A glutamate on one helix of the target, an O-methyltransferase from Streptosporangiales, lay within reach of all three binding loops of the starting nanobody (VHH). Hydrophobic side chains and further charged residues surrounded it.

Target sequence: MEVGSGCGVSGVYLMRGMPKDAVLTSVDIEPEHQRLAKQAYREAGLSGFRTRMIIGPALEVLPRLTDGAYDMVFCDAAKREYPEYLVDALRLLRPGGVVAFDNALWHDRVADPDRRDPDTEAIREVHRMIREDDRLVPLLIPVGDGLLCAVRRD

Starting nanobody: QVQLQESGGGLVQTGGSLRLSCKASGRTSDLLSMAWSRQAPGKQREFVASILLRIGIPYYSGSVKGRFTVSRDNAKETVYLQMNDLKPEDSAVYYCAARRYYGPPHSPDGYDYWGRGTQVTVSS

This is the structural model for those sequences.
Amino acid sequence: MEVGSGCGVSGVYLMRGMPKDAVLTSVDIEPEHQRLAKQAYREAGLSGFRTRMIIGPALEVLPRLTDGAYDMVFCDAAKREYPEYLVDALRLLRPGGVVAFDNALWHDRVADPDRRDPDTEAIREVHRMIREDDRLVPLLIPVGDGLLCAVRRD
Amino acid sequence: QVQLQESGGGLVQTGGSLRLSCKASGRTSDLLSMAWSRQAPGKQREFVASILLRIGIPYYSGSVKGRFTVSRDNAKETVYLQMNDLKPEDSAVYYCAARRYYGPPHSPDGYDYWGRGTQVTVSS
Repeated sequence: MEVGSGCGVSGVYLMRGMPKDAVLTSVDIEPEHQRLAKQAYREAGLSGFRTRMIIGPALEVLPRLTDGAYDMVFCDAAKREYPEYLVDALRLLRPGGVVAFDNALWHDRVADPDRRDPDTEAIREVHRMIREDDRLVPLLIPVGDGLLCAVRRD
Repeated sequence: QVQLQESGGGLVQTGGSLRLSCKASGRTSDLLSMAWSRQAPGKQREFVASILLRIGIPYYSGSVKGRFTVSRDNAKETVYLQMNDLKPEDSAVYYCAARRYYGPPHSPDGYDYWGRGTQVTVSS
């Protein structure tokens, strides 16, 4: 699963790592992002993969999705919603599934205690939630603007 | 368990203001966020605003952004919804809701606890 389709760049990378019978479910509030994403999938030769495009606010869509049905949840939408996405992801993932948050270093702002803007605070909060949750095995990959991963242990 | 009690609803003229309150009681330390939703007769319940309780980060639906302000007072375990420039379309029952950090599977609407609601009526 992907939260925040963008122009389809992360969806393309996710599908290249998937078995051909796997499904990418993509949630974005903006229909134009999903239209561009479908075009990007076609241009990348990924039309043979199963995709499910859902238009809507992530906080309204994610609660309706099936418990334990997902292997991976990738979050790259509104940064200030990341703490809410973690709670959804824990319900959606099977045991051993992975949640990932893009921009986890947020231009090095997360480490600066003087940075109190809402996006920085929310990303900092999701780091704390993962660190304090015994059900999760955390991993921070310092690639790009940081990728914060957590494996659902149970 | 958490109980939510809304207050502050009532009748107001178009262009007016109201402030709703939602007091949480019980095991409130486990709460991640609190939110306001509303439901007009014959319509689906719709999201209005939410706030992360620990860090105070608000989120608003597009229909209320710029007119409504959500805030929290963690010492009183209370969340407020300040509603300004009210329109007849804002008339609804307003519900307080809360979501936990950790716990059993959530309901399909994403909130674990709901209040009984408070009526807001905006007259022409």

All structures and outcomes described here were computed, and none was measured. Numbering runs sequentially along each chain, without an antibody scheme.

That glutamate, target E84, formed a hydrogen bond with binder S33 in CDR1 and a salt bridge with binder R99 in CDR3, while binder L32 and L52, the latter in CDR2, rested against it. Each variant was made from the best design so far, called the parent, and compared with it.

## Y101R and Y102G

In CDR3, binder Y101 lay against target M129, and Y102 against target D133 and R135. Replacing them with arginine and glycine greatly reduced predicted binding, and the complex could not be modelled reliably. Losing both aromatic rings may have removed too much packing surface, but the two effects could not be separated.

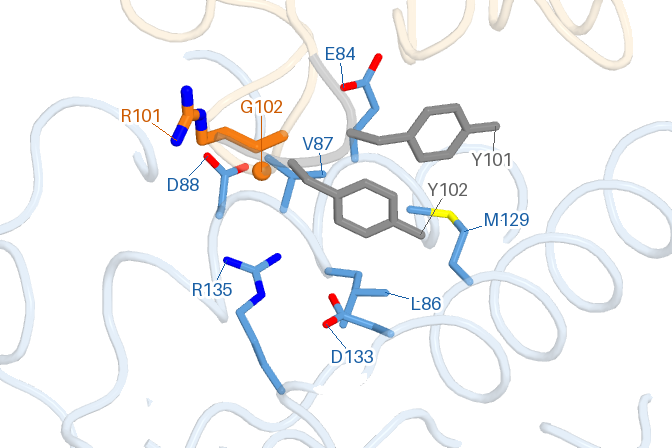
Y101R and Y102G laid onto the parent's pose near target M129, D133 and R135, with old side chains in gray, new ones in orange and target residues in blue. Throughout, dashed lines are the polar contacts of just the one model drawn; the text counts only contacts that most of the models share.

## G110M

Binder G110 in CDR3, which only grazed target P63, became methionine. This variant was predicted to bind far worse and had no dependable placement. A long side chain may have crowded the interface, or the loop may have needed glycine's backbone freedom.

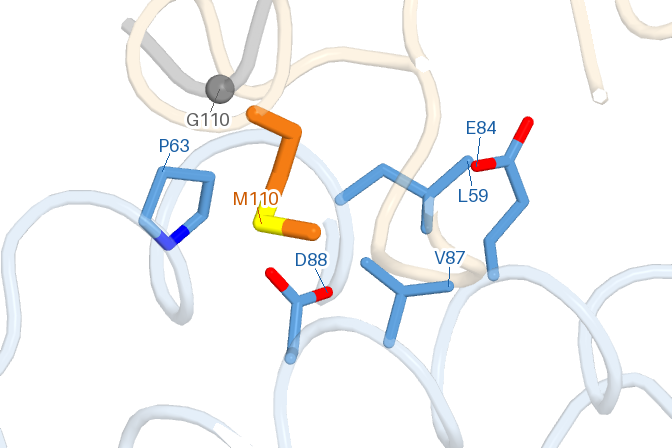
G110M laid onto the parent's pose near target L59, P63 and E84.

## Y102F

This mutation removed only the hydroxyl from binder Y102, beside target D133 and R135. Predicted binding was unchanged, so the parent was retained. Phenylalanine kept both contacts, suggesting that the hydroxyl contributed little.

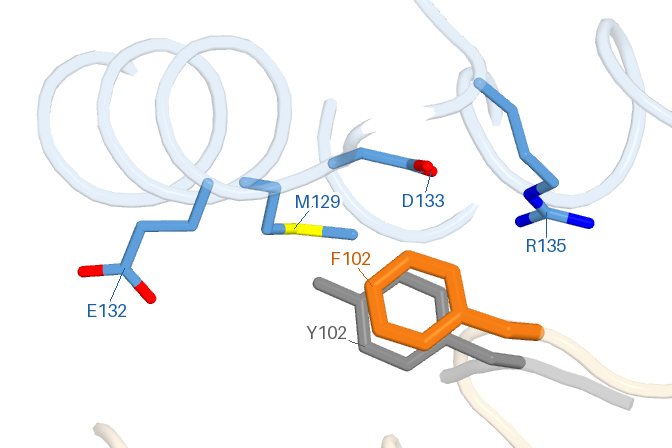
Y102F with target M129, D133 and R135.

## I57Y

Binder I57 in CDR2, which rested against target R80 and P118, was enlarged to tyrosine. Predicted binding fell sharply, and no trustworthy complex emerged. The ring may have been too bulky for this space.

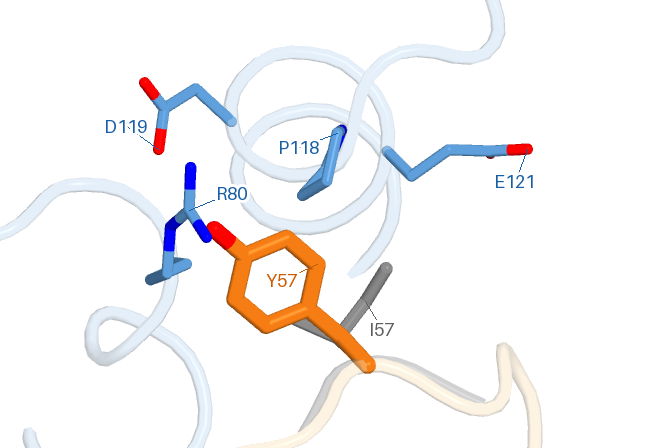
I57Y laid onto the parent's pose near target R80 and P118.

## L32R and Y59H

Binder L32 in CDR1 covered target P83, E84, V87 and M129, while binder Y59 in CDR2 touched target E81. With arginine and histidine in their places, the nanobody was predicted to bind much worse, and its position became uncertain. A charge on the largely hydrophobic patch beneath L32 was a plausible cause, although neither mutation was tested alone.

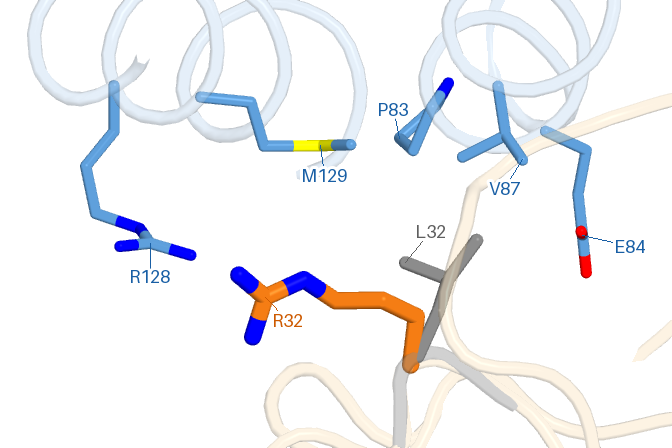
L32R laid onto the parent's pose near target P83, E84, V87 and M129.

## I57S

The binder isoleucine against target R80 and P118 was next shortened to serine. Predicted binding was greatly reduced, with no reliable binding geometry. Serine probably gave up isoleucine's packing without supplying a compensating interaction.

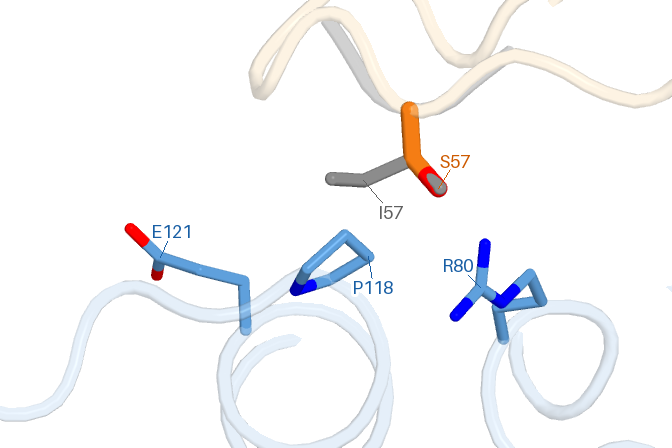
I57S laid onto the parent's pose near target R80 and P118.

## P58Y and P108Q

Two binder prolines were exchanged together: P58 in CDR2, which brushed target R80, and P108 in CDR3, which brushed target P63 and R64. The variant was predicted to bind far worse and could not be placed with confidence. Such slight contacts did not explain the loss, though either proline may have held its loop in shape.

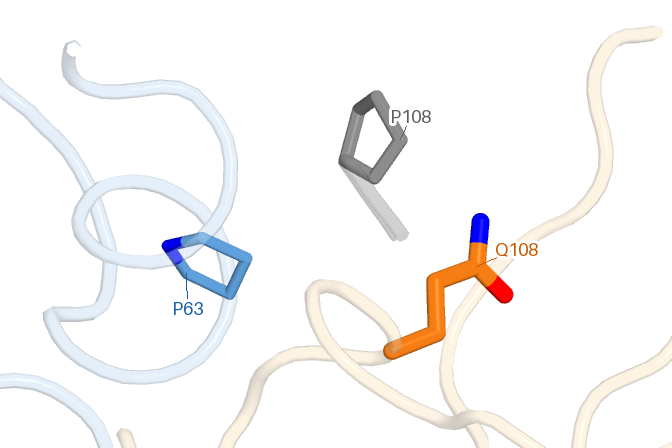
P108Q laid onto the parent's pose near target P63.

## G103P

Binder G103 in CDR3, which had no consistent contact with the target, became proline. Predicted binding improved, and this variant became the parent. The new ring lay against target V87. It probably suited that hydrophobic surface and may also have stiffened the loop in a useful conformation.

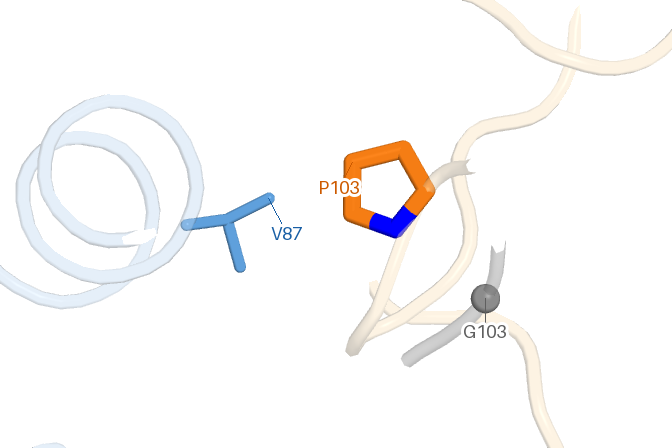
G103P with target V87.

## L52R

Arginine replaced binder L52, which sat against target P83 and E84. Predicted binding dropped steeply, leaving no credible model of the complex. Despite the nearby glutamate, a long charged side chain apparently fitted poorly here, perhaps because E84 already had polar partners in binder S33 and R99.

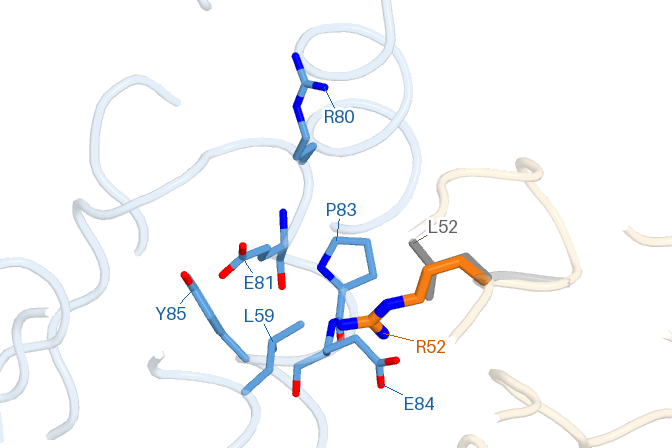
L52R laid onto the parent's pose near target E81, P83 and E84.

## R54G and D109L

Binder R54 in CDR2 formed a salt bridge with target E125 and lay against target R128 despite their like charges. Binder D109 in CDR3 paired with target R64. Changing them to glycine and leucine reduced predicted binding. G54 made no lasting contact, L109 merely skimmed target P63 and R64, and binder P103 lost its packing against target V87. The two missing salt bridges were a likely cause, but their shares were unresolved.

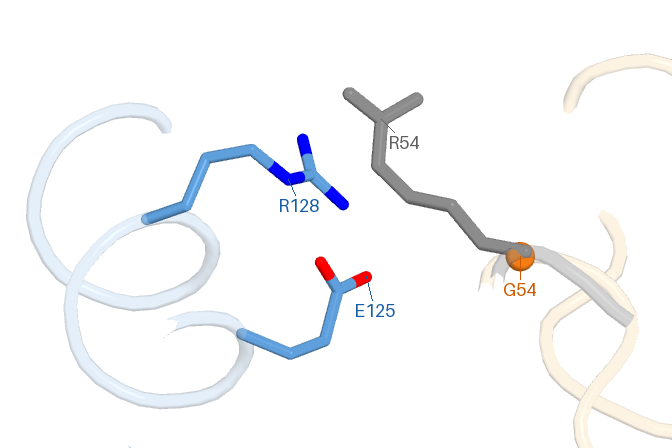
R54G with target E125 and R128.

## G110M with P103 present

Methionine was again introduced at binder G110, still in slight contact with target P63, now in the parent carrying G103P. The variant was predicted to bind worse. This time M110 could be seen resting on target L59 and P63, while binder I57 lost contact with target A122. The added bulk may have shifted the nanobody at a cost greater than the new packing was worth.

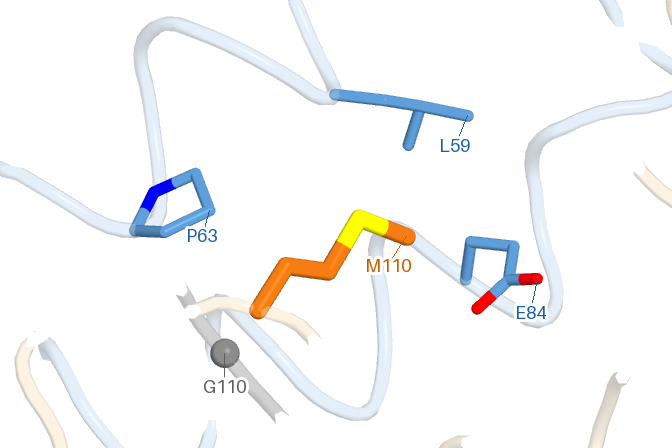
G110M with target L59, P63 and E84.

## Y102P

Binder Y102, which in this parent lay against target L90, D133 and R135, became proline. Predicted binding was improved, and the mutation was carried forward. P102 itself only grazed D133 and R135, but neighbouring binder Y101 gained packing against target L86, V87 and L90 while giving up a hydrogen bond to target R128. The benefit was probably indirect, with proline shaping the loop so that Y101 settled onto the hydrophobic patch.

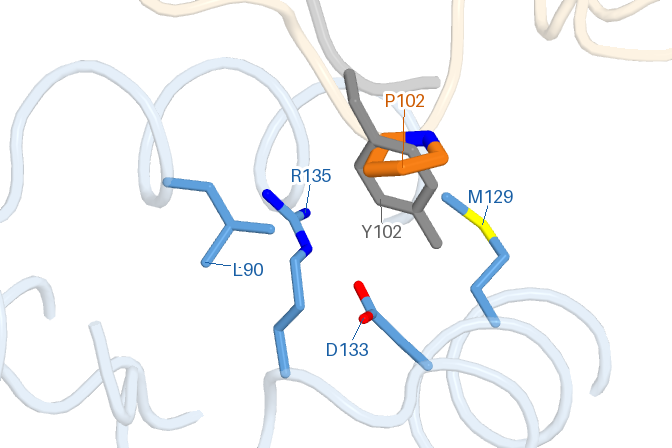
Y102P with target L90, M129, D133 and R135.

## I55N

Binder I55 in CDR2, in contact with target E121, A122 and E125, was replaced by asparagine. A large reduction in predicted binding followed. The nanobody adopted a different pose, in which N55 only brushed target E84. Isoleucine had probably anchored CDR2 against alanine and the aliphatic stems of the glutamates, a role poorly suited to a polar amide.

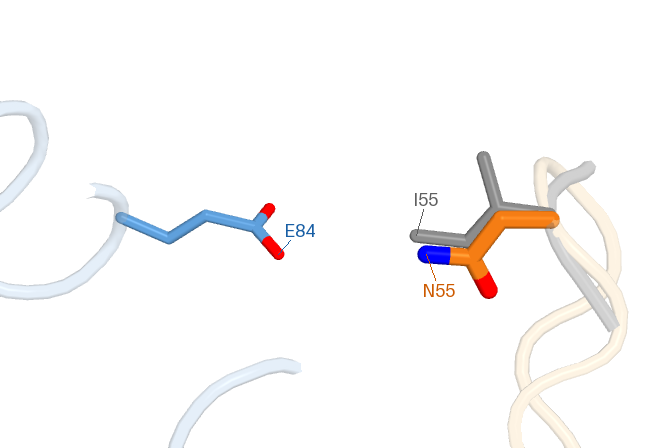
I55N near target E84, with the parent laid onto the new pose.

## S107A

Binder S107 in CDR3, at the fringe of target D67 and R91, became alanine. Predicted binding stayed about the same, and the mutation was not kept. Alanine made the same marginal contacts, so the hydroxyl appeared dispensable.

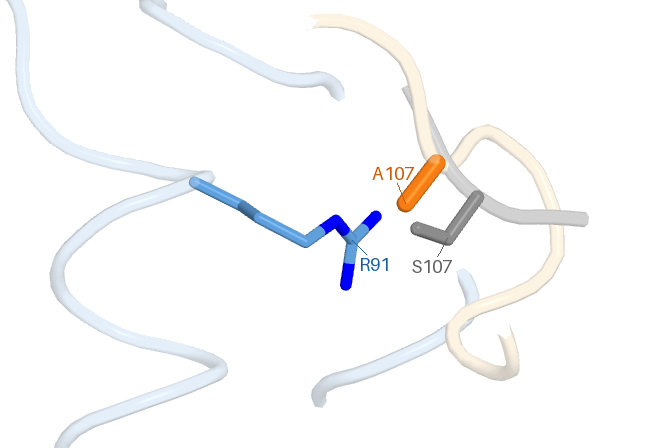
S107A with target R91.

## Y59R and P104G

Binder Y59 now lay against target L59 and E81 and formed a hydrogen bond with target E60, whereas binder P104 in CDR3 had no regular partner. With arginine and glycine in their places, the variant was predicted to bind better and became the parent. R59 kept the packing and added a salt bridge to E81, while G104 remained clear of the target. Contacts of binder F47 with target E60 and binder I57 with target A122 were lost. The new charge pair was a plausible source of the gain, but a contribution from P104G could not be excluded.

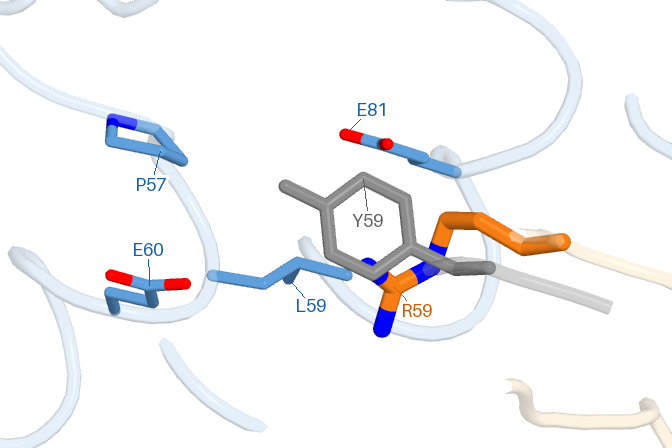
Y59R with target L59, E60 and E81.

## I57D

Aspartate replaced binder I57, still against target R80 and P118. Predicted binding was essentially unaltered, and isoleucine was retained. D57 formed a salt bridge with R80, but the one between binder R59 and target E81 disappeared. Pairing with R80 may have offered compensation that serine and tyrosine could not, although those were tested in an earlier parent.

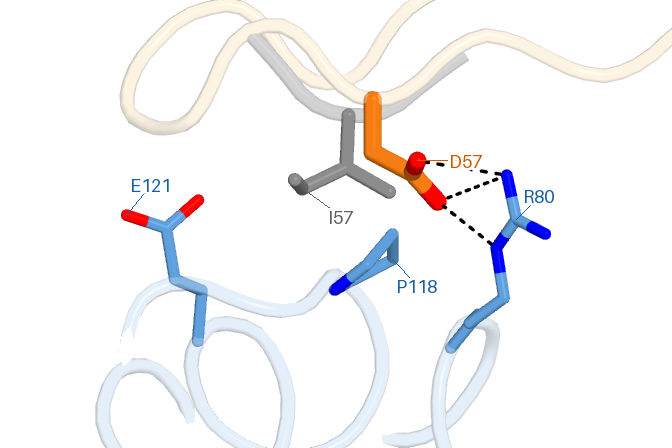
I57D with target R80, P118 and E121.

## L52I and D109S

Binder L52, against target P83 and E84, became isoleucine, and binder D109, by now only close to target P63, became serine. The variant was predicted to bind about as well as the parent, which was kept. I52 held P83 but not E84, and S109 stayed peripheral. Unlike arginine, a similarly sized hydrophobic residue seemed acceptable at position 52.

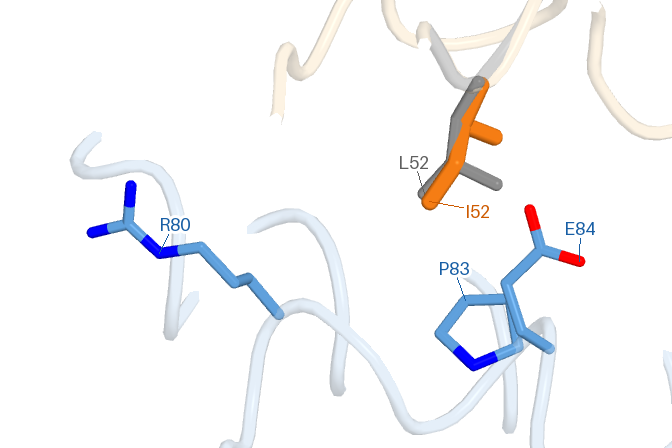
L52I with target R80, P83 and E84.

## The resulting design and the target's preferences

The best design combined Y59R, Y102P, G103P and P104G. It was predicted to bind far better than the starting nanobody, with a confidently modelled interface.

Final sequence: QVQLQESGGGLVQTGGSLRLSCKASGRTSDLLSMAWSRQAPGKQREFVASILLRIGIPRYSGSVKGRFTVSRDNAKETVYLQMNDLKPEDSAVYYCAARRYPPGPHSPDGYDYWGRGTQVTVSS

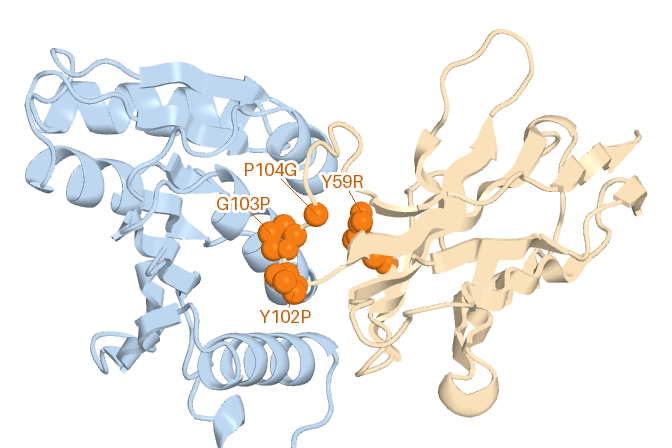
The final complex, with the target in pale blue, the binder in pale orange and side chains that differ from the start as orange spheres.

The predictions favored a polar centre bordered by hydrophobic packing. Binder S33 and R99, never varied, engaged target E84, and R99 also paired with target D88. Binder L32 and a compact aliphatic residue at position 52 covered target P83. In CDR3, prolines at 102 and 103 were favored, with binder Y101 spanning target L86, V87, L90 and M129 and forming a hydrogen bond with D133.

In CDR2, the models favored hydrophobic I55 against target E121 and E125, and isoleucine or aspartate at 57 beside target R80. Arginines at binder positions 54 and 59 matched target E125 and E81, though both were assessed only in double mutations.

The predictions argued against arginine at binder position 52, asparagine at 55, tyrosine or serine at 57, and methionine in place of G110. The paired results also advised caution over charging L32, replacing Y101, or removing P58 and P108.